Target, Caffeine-induced death protein 2 from Mortierellaceae: MPAIAETTCYNLSKFRATMKSFRVLDDNIMLRLNETNTHAEAACASFFNELVAAYQKRDASIKFCLETMDKNIAVKKEKLYQDPDDYTLKDSIMTDESKRQIIANESVVEDIVRGRSLKAFQEKCALFDLPGDMQEFLDKRHG

Starting minibinder, 64 residues: GIKVIIQKFKFEFPGLEIYIINFVFYDKEDGEDEMTIWIVIVVETDKDGNITITITITEKRRHR

Modelled complex:
């Protein structure tokens, strides 16, 4: 089952509240890292797994909403092709595209928050080897 | 002409503020070409109070 209902995808305030609830680990990352014995390899591995699980949940939520919106928009565009002068449908499509853009912005925020969290984790768990794809992600960011 | 929609967002986290400005441009003649410019401003404050500001501009075109 998706972590986010389809109706939530179309309600910006509810979507953003839900995503905020999924970012609690990131919002408290320094406190959580300070509680962790970051000299112990197993503790760092456990913390990293918790980060990955949170990332996967947020990624899946954003992907679900974007795919759902794209499917619904495609259906409306097919109907508009059959009746190109349906200005009500044309306006509905534009509204849906605007809402999709709001969800797409969460992907931008996700990249920034994730990069900050991974950088903090790497600084505290210095001996932990990040998977190569995440190391490449961090290497491409400024700062 | 070209229709432009401007969207502005602010996201706040501990020591981090993110501002996103979207400029969405529609090609009026086709109605099927869309270009989006993202202006992303990241304001980070460290524990000593130092502020770093990063501005990134990204362009994406979607065939509608």
């Amino acid at each position: 089952m998706p972590a986010i209902a389809e109706t939530t995808c179309y309600n910006l305030s509810k979507f953003r509240a839900t995503m905020k609830s999924f970012r609690v680990l990131d919002d408290n990352i320094m406190l959580r890292l300070n509680e962790t014995n970051t000299h112990a390899e197993a503790a760092c591995a456990s913390f990293f797994n918790e980060l990955v699980a949170a990332y996967q949940k947020r990624d899946a939520s954003i992907k679900f909403c974007l795919e759902t919106m794209d499917k619904n928009i495609a259906v409306k565009k097919e109907k508009l092709y059959q009746d190109p002068d349906d200005y009500t449908l044309k306006d509905s499509i534009m509204t849906d595209e605007s809402k999709r853009q709001i969800i797409a912005n969460e992907s931008v925020v996700e990249d920034i928050v994730r990069g900050r969290s991974l950088k903090a984790f790497q600084e505290k768990c210095a001996l932990f080897d990040l998977p190569g794809d995440m190391q490449e992600f961090l290497d491409k960011r400024h700062g | 002409g070209i229709k432009v929609i401007i969207q502005k967002f602010k996201f706040e986290f501990p020591g981090l503020e993110i501002y996103i400005i979207n400029f969405v441009f529609y090609d009026k003649e086709d109605g099927e070409d869309e270009m989006t410019i993202w202006i992303v401003i990241v304001v980070e404050t460290d524990k000593d109070g130092n502020i770093t500001i990063t501005i990134t501009i990204t362009e994406k075109r979607r065939h509608r």

The site was a helical face of the target, centred on the stretch from M94 to R116 and bordered by R16. The binder lay against it with three strands. Its F11, F13, L16, I18, I20, V40 and V42 covered a nonpolar patch made of target V108, V109, I112 and V113, while its Q7, F9, N22 and W38 met the more polar stretch around target S98, Q101, I102 and N105. All structures here were predicted, and every statement about binding came from scoring their interfaces, with nothing measured.

The first mutant carried R62V, in the loop at the binder's C-terminal end. R62 had formed salt bridges with target D70 and E97 while resting against the like-charged target R100. Predicted binding was about unchanged, and the starting design was kept. The valine made no lasting contact with the target. Losing two attractions may have been offset by losing a repulsion, or these exposed charge pairs may have been worth little to begin with.

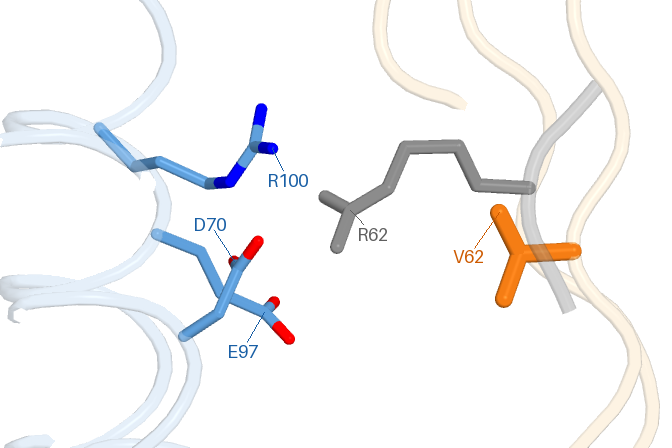
R62V beside target D70, E97 and R100, with the old side chain in gray, the new one in orange and target residues in blue. Only one of the repeated predictions is pictured each time, with dashes for its possible hydrogen bonds; the text goes by what most predictions agree on, which may be fewer bonds.

R64K exchanged one positive side chain for another at the binder's last residue, where the arginine had no settled contact with the target. The mutant was expected to bind about as well as the start and was set aside. The lysine found no partner either, as might be expected of a loose chain end.

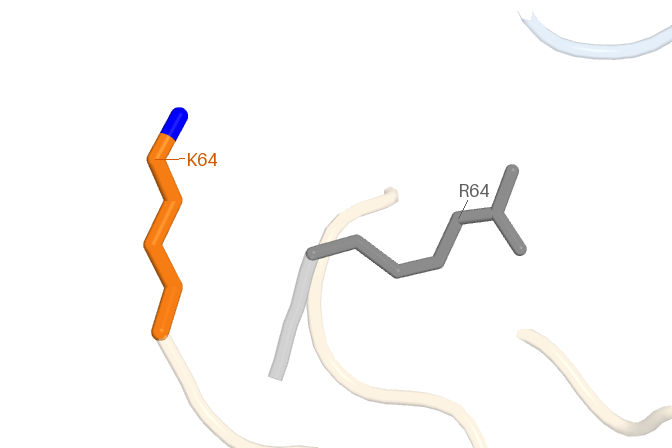
R64K, with the old binder laid onto the new pose and no target residue near enough to draw.

R64Y put an aromatic ring in place of the same unengaged arginine. The swap left predicted binding where it was and was not kept. The tyrosine did lie against target I73 and K77, and binder Q7 picked up contact with target Q101. A terminal residue may give up about as much in freedom of movement as it gains by settling on a surface.

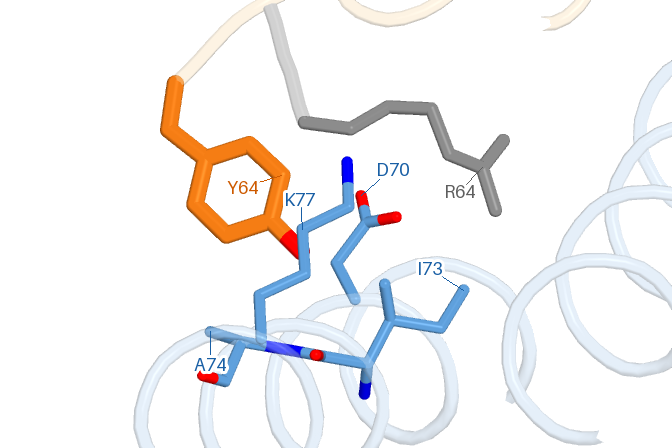
R64Y near target D70, I73, A74 and K77, with the old binder laid onto the new pose.

On the third strand, W38Q replaced a tryptophan that had leaned on target Q101 and hydrogen-bonded to target N105. The swap was predicted to boost binding, and this mutant became the best design so far. The contacts did not explain why. Q38 only grazed target N105 and V108, binder Q7 lost its hydrogen bond to target S98, and binder K10 and F11 lost their contacts with target R16. One possibility is that the bulky ring fitted awkwardly over this polar stretch and a smaller, flexible amide was easier to accommodate.

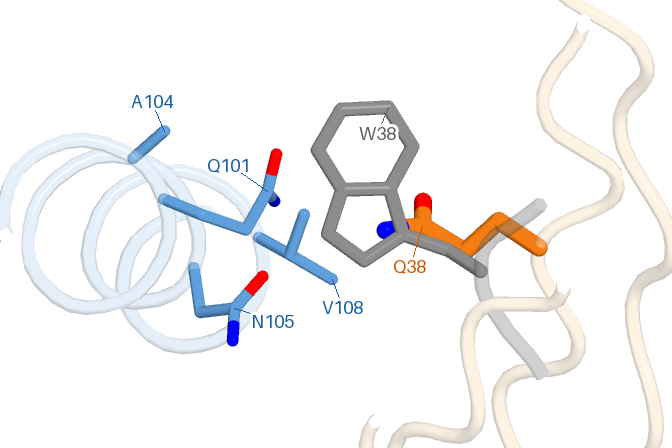
W38Q with target Q101, A104, N105 and V108.

F9Q, on the first strand, replaced a phenylalanine that by then sat against target I102 and N105. The mutant was expected to be a stronger binder, and the swap was carried forward with W38Q. Q9 kept the contact with I102 and added a hydrogen bond to N105. Nearby, binder Q7 bonded to the backbone of target S98 and touched Q101, and the backbone hydrogen bond between binder K10 and target R16 returned. Glutamine probably suited this mixed spot because its methylene groups could rest on the isoleucine while its amide paired with the asparagine.

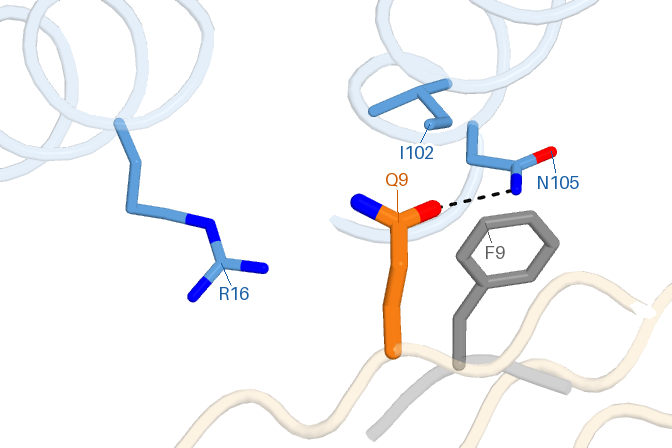
F9Q with target R16, I102 and N105.

P14D changed the loop between the first two strands, where the proline had touched target D27 and made a backbone hydrogen bond to target R116. No real change in binding was predicted, so the proline stayed. The aspartate lost the D27 contact but kept the bond to R116. Since that bond used the backbone, it apparently did not depend on having proline there.

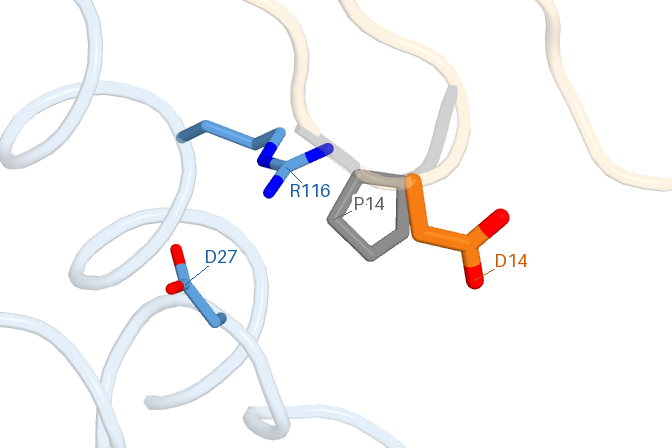
P14D with target D27 and R116.

F13R placed a charge on the first strand, where the phenylalanine had lain against target R23, V109 and V113. It was predicted to diminish binding and was dropped. The arginine left the two valines, forming a salt bridge with target D27 and a hydrogen bond to the backbone of target D26, close to the positive target R116. Binder E44 gained a salt bridge to R116, but binder P14 lost its bond to that residue, and binder K10 and F11 lost hold of target R16. The new polar contacts seemingly could not make up for uncovering the nonpolar patch and disturbing the neighbours.

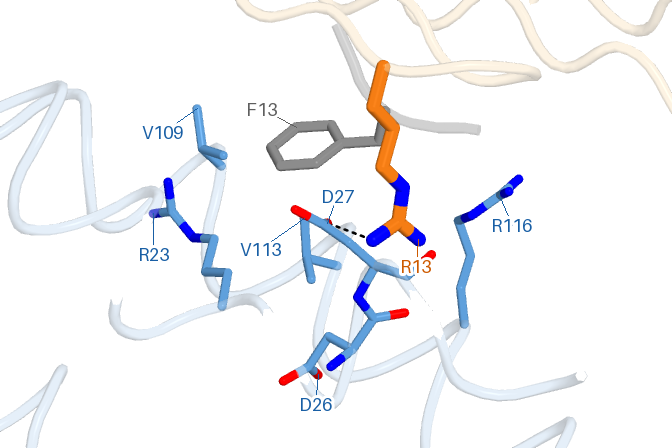
F13R among target R23, D26, D27, V109, V113 and R116.

On the second strand, L16K replaced a leucine that had rested on target I112 and R116. This mutant was expected to be a far weaker binder and was discarded. The lysine held no stable contact, and the binder as a whole took a different pose. A positive charge between an isoleucine and an arginine would be both poorly solvated and repelled, which may have made the original arrangement untenable.

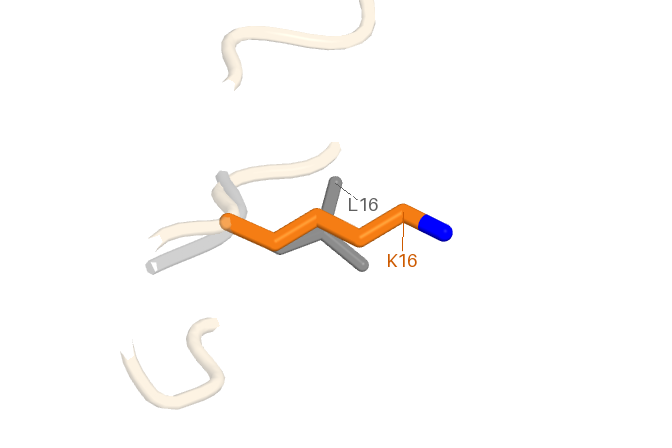
L16K, with the old binder laid onto the new pose and no target residue within drawing range.

Further along that strand, I20T replaced an isoleucine in contact with target N105 and V108. The swap was predicted to diminish binding sharply, and the isoleucine was retained. The threonine only brushed N105 and no longer reached V108. Binder N22 gained a hydrogen bond to N105, and binder R62 lost its salt bridge with target E97. Threonine is branched like isoleucine and sits well in strands, so the likely cost was the shorter reach and the hydroxyl where nonpolar packing had been.

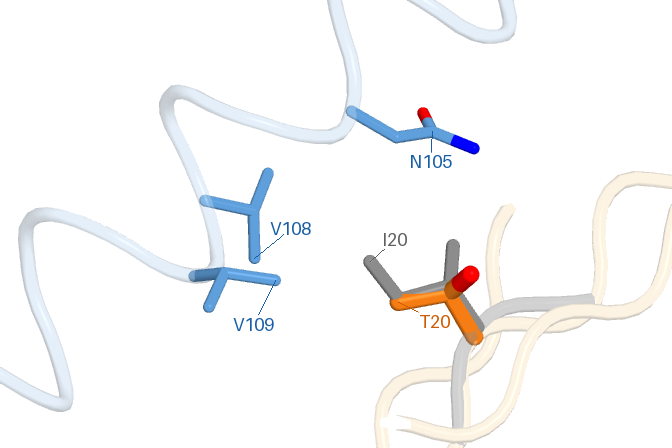
I20T with target N105, V108 and V109.

The next mutant combined K10Y and F13Y on the first strand. K10 had made a backbone hydrogen bond to target R16, and F13 had touched target R23, V109 and V113. The pair was expected to give a weaker binder, and neither swap was kept. Y10 preserved the backbone bond. Y13 preserved the ring's contacts, added a hydrogen bond to R23 and reached target D27, while binder E12 and E44 gained polar contacts with target K20 and R116, respectively. These contacts gave no account of the decline. Partly burying a hydroxyl at position 13 may have been costly, but the effect could not be assigned to either swap alone.

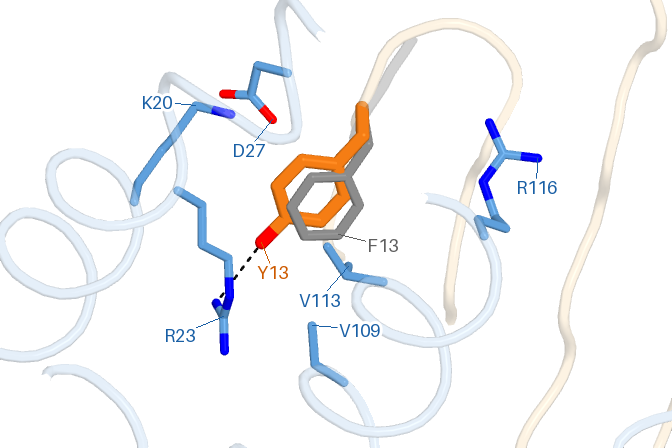
F13Y among target K20, R23, D27, V109, V113 and R116.

R62K returned to the C-terminal loop, where the arginine now paired with target E97 and lay near the like-charged target K77. Predicted binding hardly moved, and the swap was not adopted. The lysine made no persistent contact. Taken with R62V, this suggested that the salt bridges from this loop contributed little overall.

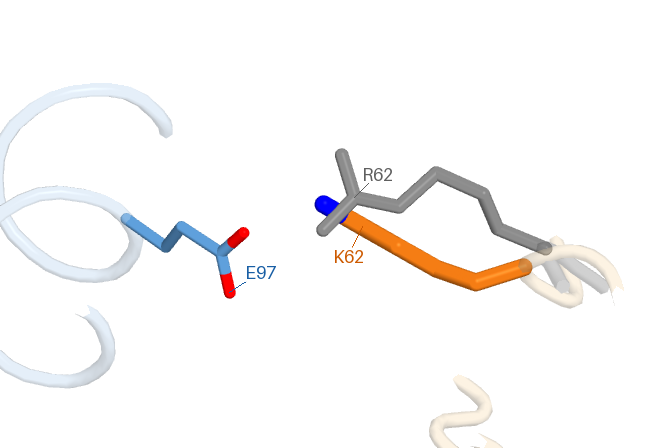
R62K with target E97.

Q7I replaced a first-strand glutamine that had hydrogen-bonded to the backbone of target S98 and touched target Q101. It was predicted to boost binding and joined W38Q and F9Q in the best design so far. The isoleucine nestled against S98, Q101 and I102. Binder I5 now met target M94, and binder N22 touched Q101 and bonded to target N105, although binder R62 lost its salt bridge with target E97. A branched, strand-favoring side chain probably seated this part of the sheet more snugly, outweighing a hydrogen bond that water could also supply.

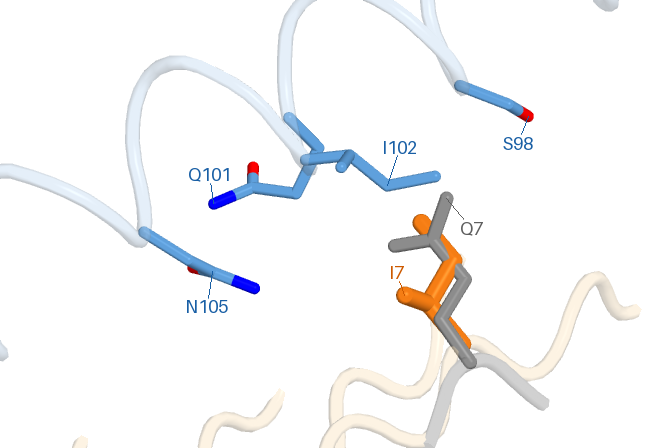
Q7I with target S98, Q101, I102 and N105.

Q9M and K28Q were made together. Q9 had touched target I102 and bonded to N105, while K28, in the loop after the second strand, had only skimmed target K90. The mutant was expected to bind much like the best design so far, which stayed in place. M9 gave up the hydrogen bond but lay against target R16, I102 and N105, and binder F11 gained contact with target E106. Q28 remained at the fringe of K90. Broader packing may have compensated for the lost bond, suggesting that position 9 could take either flexible side chain.

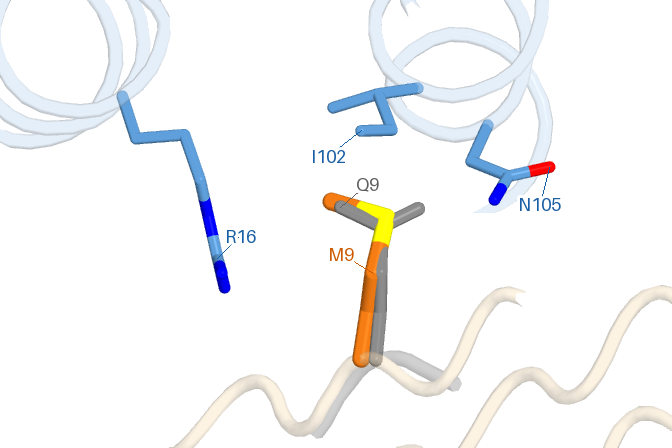
Q9M with target R16, I102 and N105.

F11Y added a hydroxyl to a first-strand ring that had rested on target R16 and V109. The predicted effect was neutral, and the phenylalanine stayed. The tyrosine kept both contacts and hydrogen-bonded to target E106. The ring presumably did the useful work, with the new bond roughly repaying the cost of taking its partners out of water.

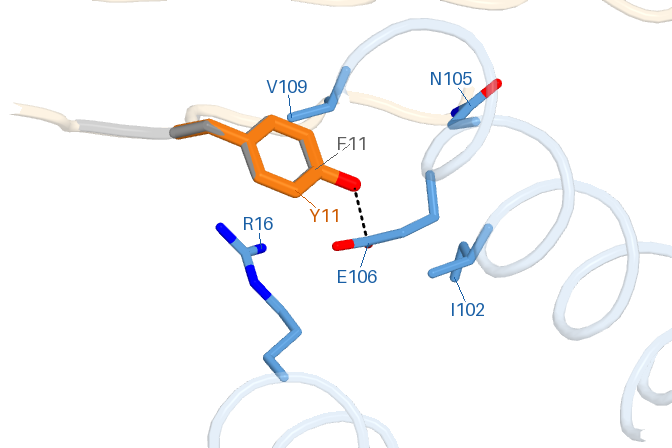
F11Y among target R16, I102, N105, E106 and V109.

V24M, on the second strand, came with D33N in the following loop. Neither old residue had a consistent contact with the target. The mutant was expected to be a stronger binder, and both swaps entered the best design so far. The longer methionine reached target E97, S98 and Q101, N33 lightly touched E97, and binder E32 formed a salt bridge with target K77. Filling space that valine could not reach was one plausible reason, and removing a negative charge near E97 was another. Neither swap was tried alone, so the credit could not be divided.

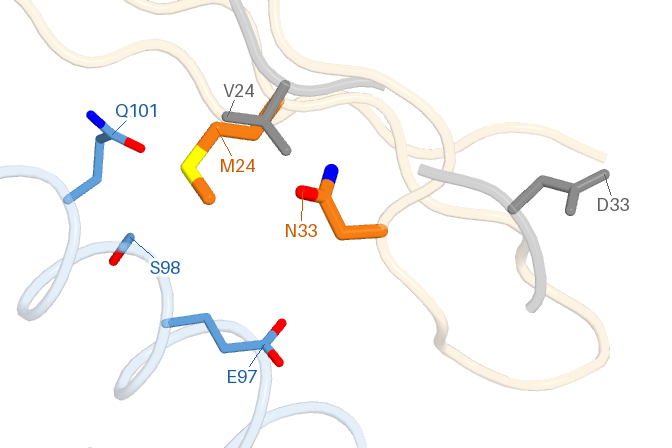
V24M and D33N with target E97, S98 and Q101.

K3Y was paired with K28A. On the first strand, K3 had formed a salt bridge with target D91 and lain along target M94, whereas K28 had only glanced off target K90. Binding was predicted to stay about level, and both lysines were retained. Y3 kept the M94 contact without the salt bridge, and A28 was still marginal at K90. The charge pair at this edge of the site appeared dispensable, at least while M94 stayed covered.

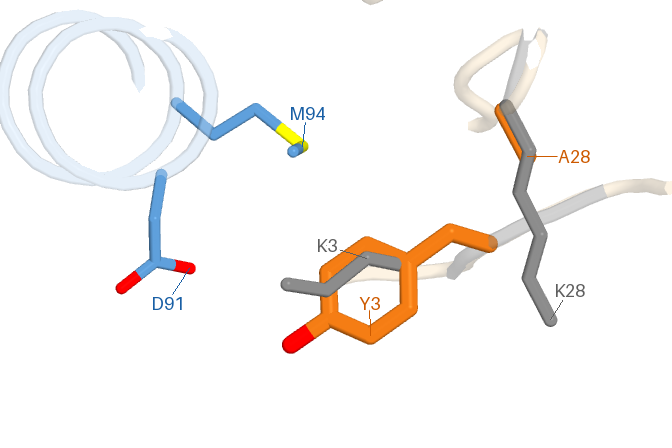
K3Y and K28A with target D91 and M94.

D30T and N33L both fell in the loop between the second and third strands. D30 had made slight contact with target L80 and K90, and N33 with target E97. The mutant was expected to be neither stronger nor weaker and was not carried forward. T30 and L33 only brushed K90 and E97, respectively, and the salt bridge from binder E32 to target K77 disappeared. That bridge therefore seemed unlikely to be a major support, and the loop probably sat too loosely for a leucine to bury much surface.

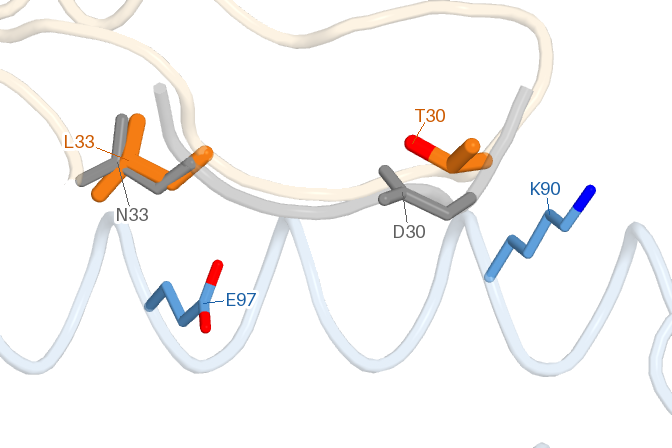
D30T and N33L with target K90 and E97.

I5R replaced a first-strand isoleucine that had touched target M94. Predicted binding was essentially the same, so the isoleucine remained. The arginine still lay against M94 and added a salt bridge with target D91, while binder M24 lost its contact with target S98. Its long aliphatic stem probably stood in for the isoleucine, and an exposed salt bridge again brought no evident net gain.

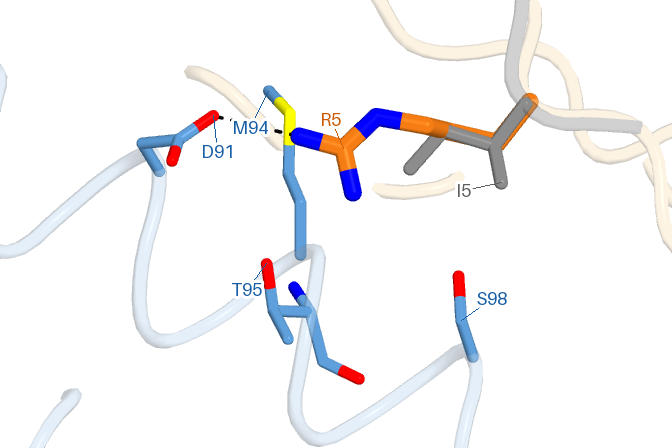
I5R with target D91, M94, T95 and S98.

K3M and L16Q altered opposite ends of the interface. K3 had engaged target D91 and M94, and L16 had sat on target I112 and R116. The mutant was expected to bind about as well as the best design so far, and neither swap was kept. M3 retained only M94, Q16 retained only R116, and binder I18 lost contact with target V109. The contrast with L16K suggested that the positive charge, more than the loss of leucine, had caused the earlier trouble, although some compensation from K3M could not be excluded.

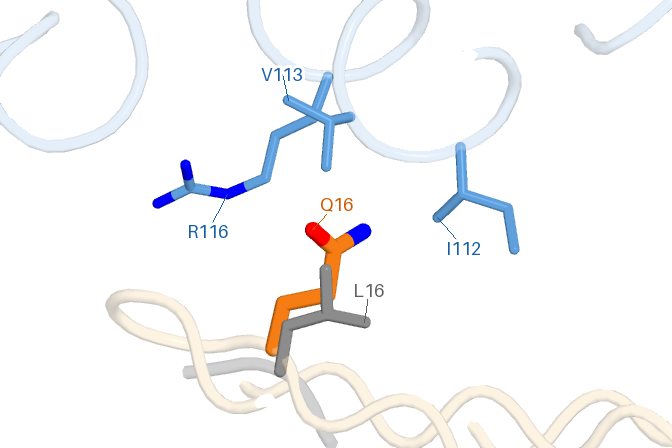
L16Q with target I112, V113 and R116.

The best design overall carried Q7I, F9Q, V24M, D33N and W38Q. It was expected to be a far stronger binder than the start, and its interface was predicted with confidence. In that model, binder Q9, N22 and Q38 all hydrogen-bonded to target N105, one from each strand.

Final sequence: GIKVIIIKQKFEFPGLEIYIINFMFYDKEDGENEMTIQIVIVVETDKDGNITITITITEKRRHR

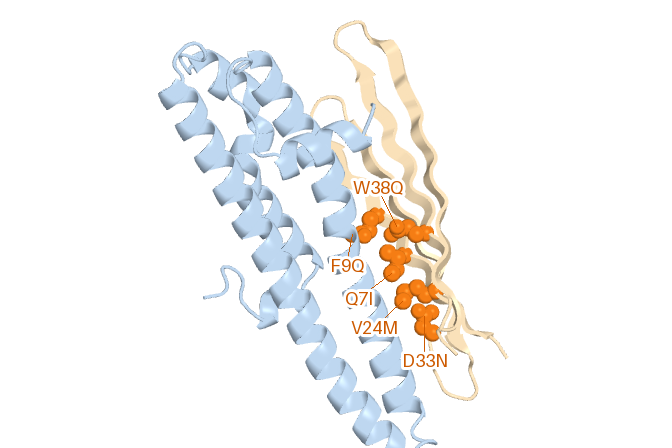
The final complex, with the target in pale blue, the binder in pale orange and the side chains that differ from the start as orange spheres.

For this target, the predictions favored a sheet that kept the patch of V108, V109, I112 and V113 under nonpolar side chains, supplied by binder F11, F13, L16, I18, I20, V40 and V42. Isoleucine was strongly preferred to threonine at position 20, phenylalanine fared best at 13, and either phenylalanine or tyrosine served at 11. Positions 18, 40 and 42 were never varied, so their roles rested on modelled contacts alone. The things to avoid were a short polar residue at 20 and a positive charge at 13 or 16, near target R116. Tyrosines at 10 and 13 together were also disfavored, while neutral glutamine at 16 was tolerated alongside K3M.

Around target N105, the predictions favored flexible side chains over large aromatic rings, with glutamine at binder positions 9 and 38 and methionine apparently acceptable at 9. Over target E97 to I102, they favored added nonpolar packing, from isoleucine at 7 and from methionine at 24 when accompanied by asparagine at 33. Salt bridges at the rim and changes to the C-terminal loop made little predicted difference, and extra contacts alone were no assurance of stronger predicted binding.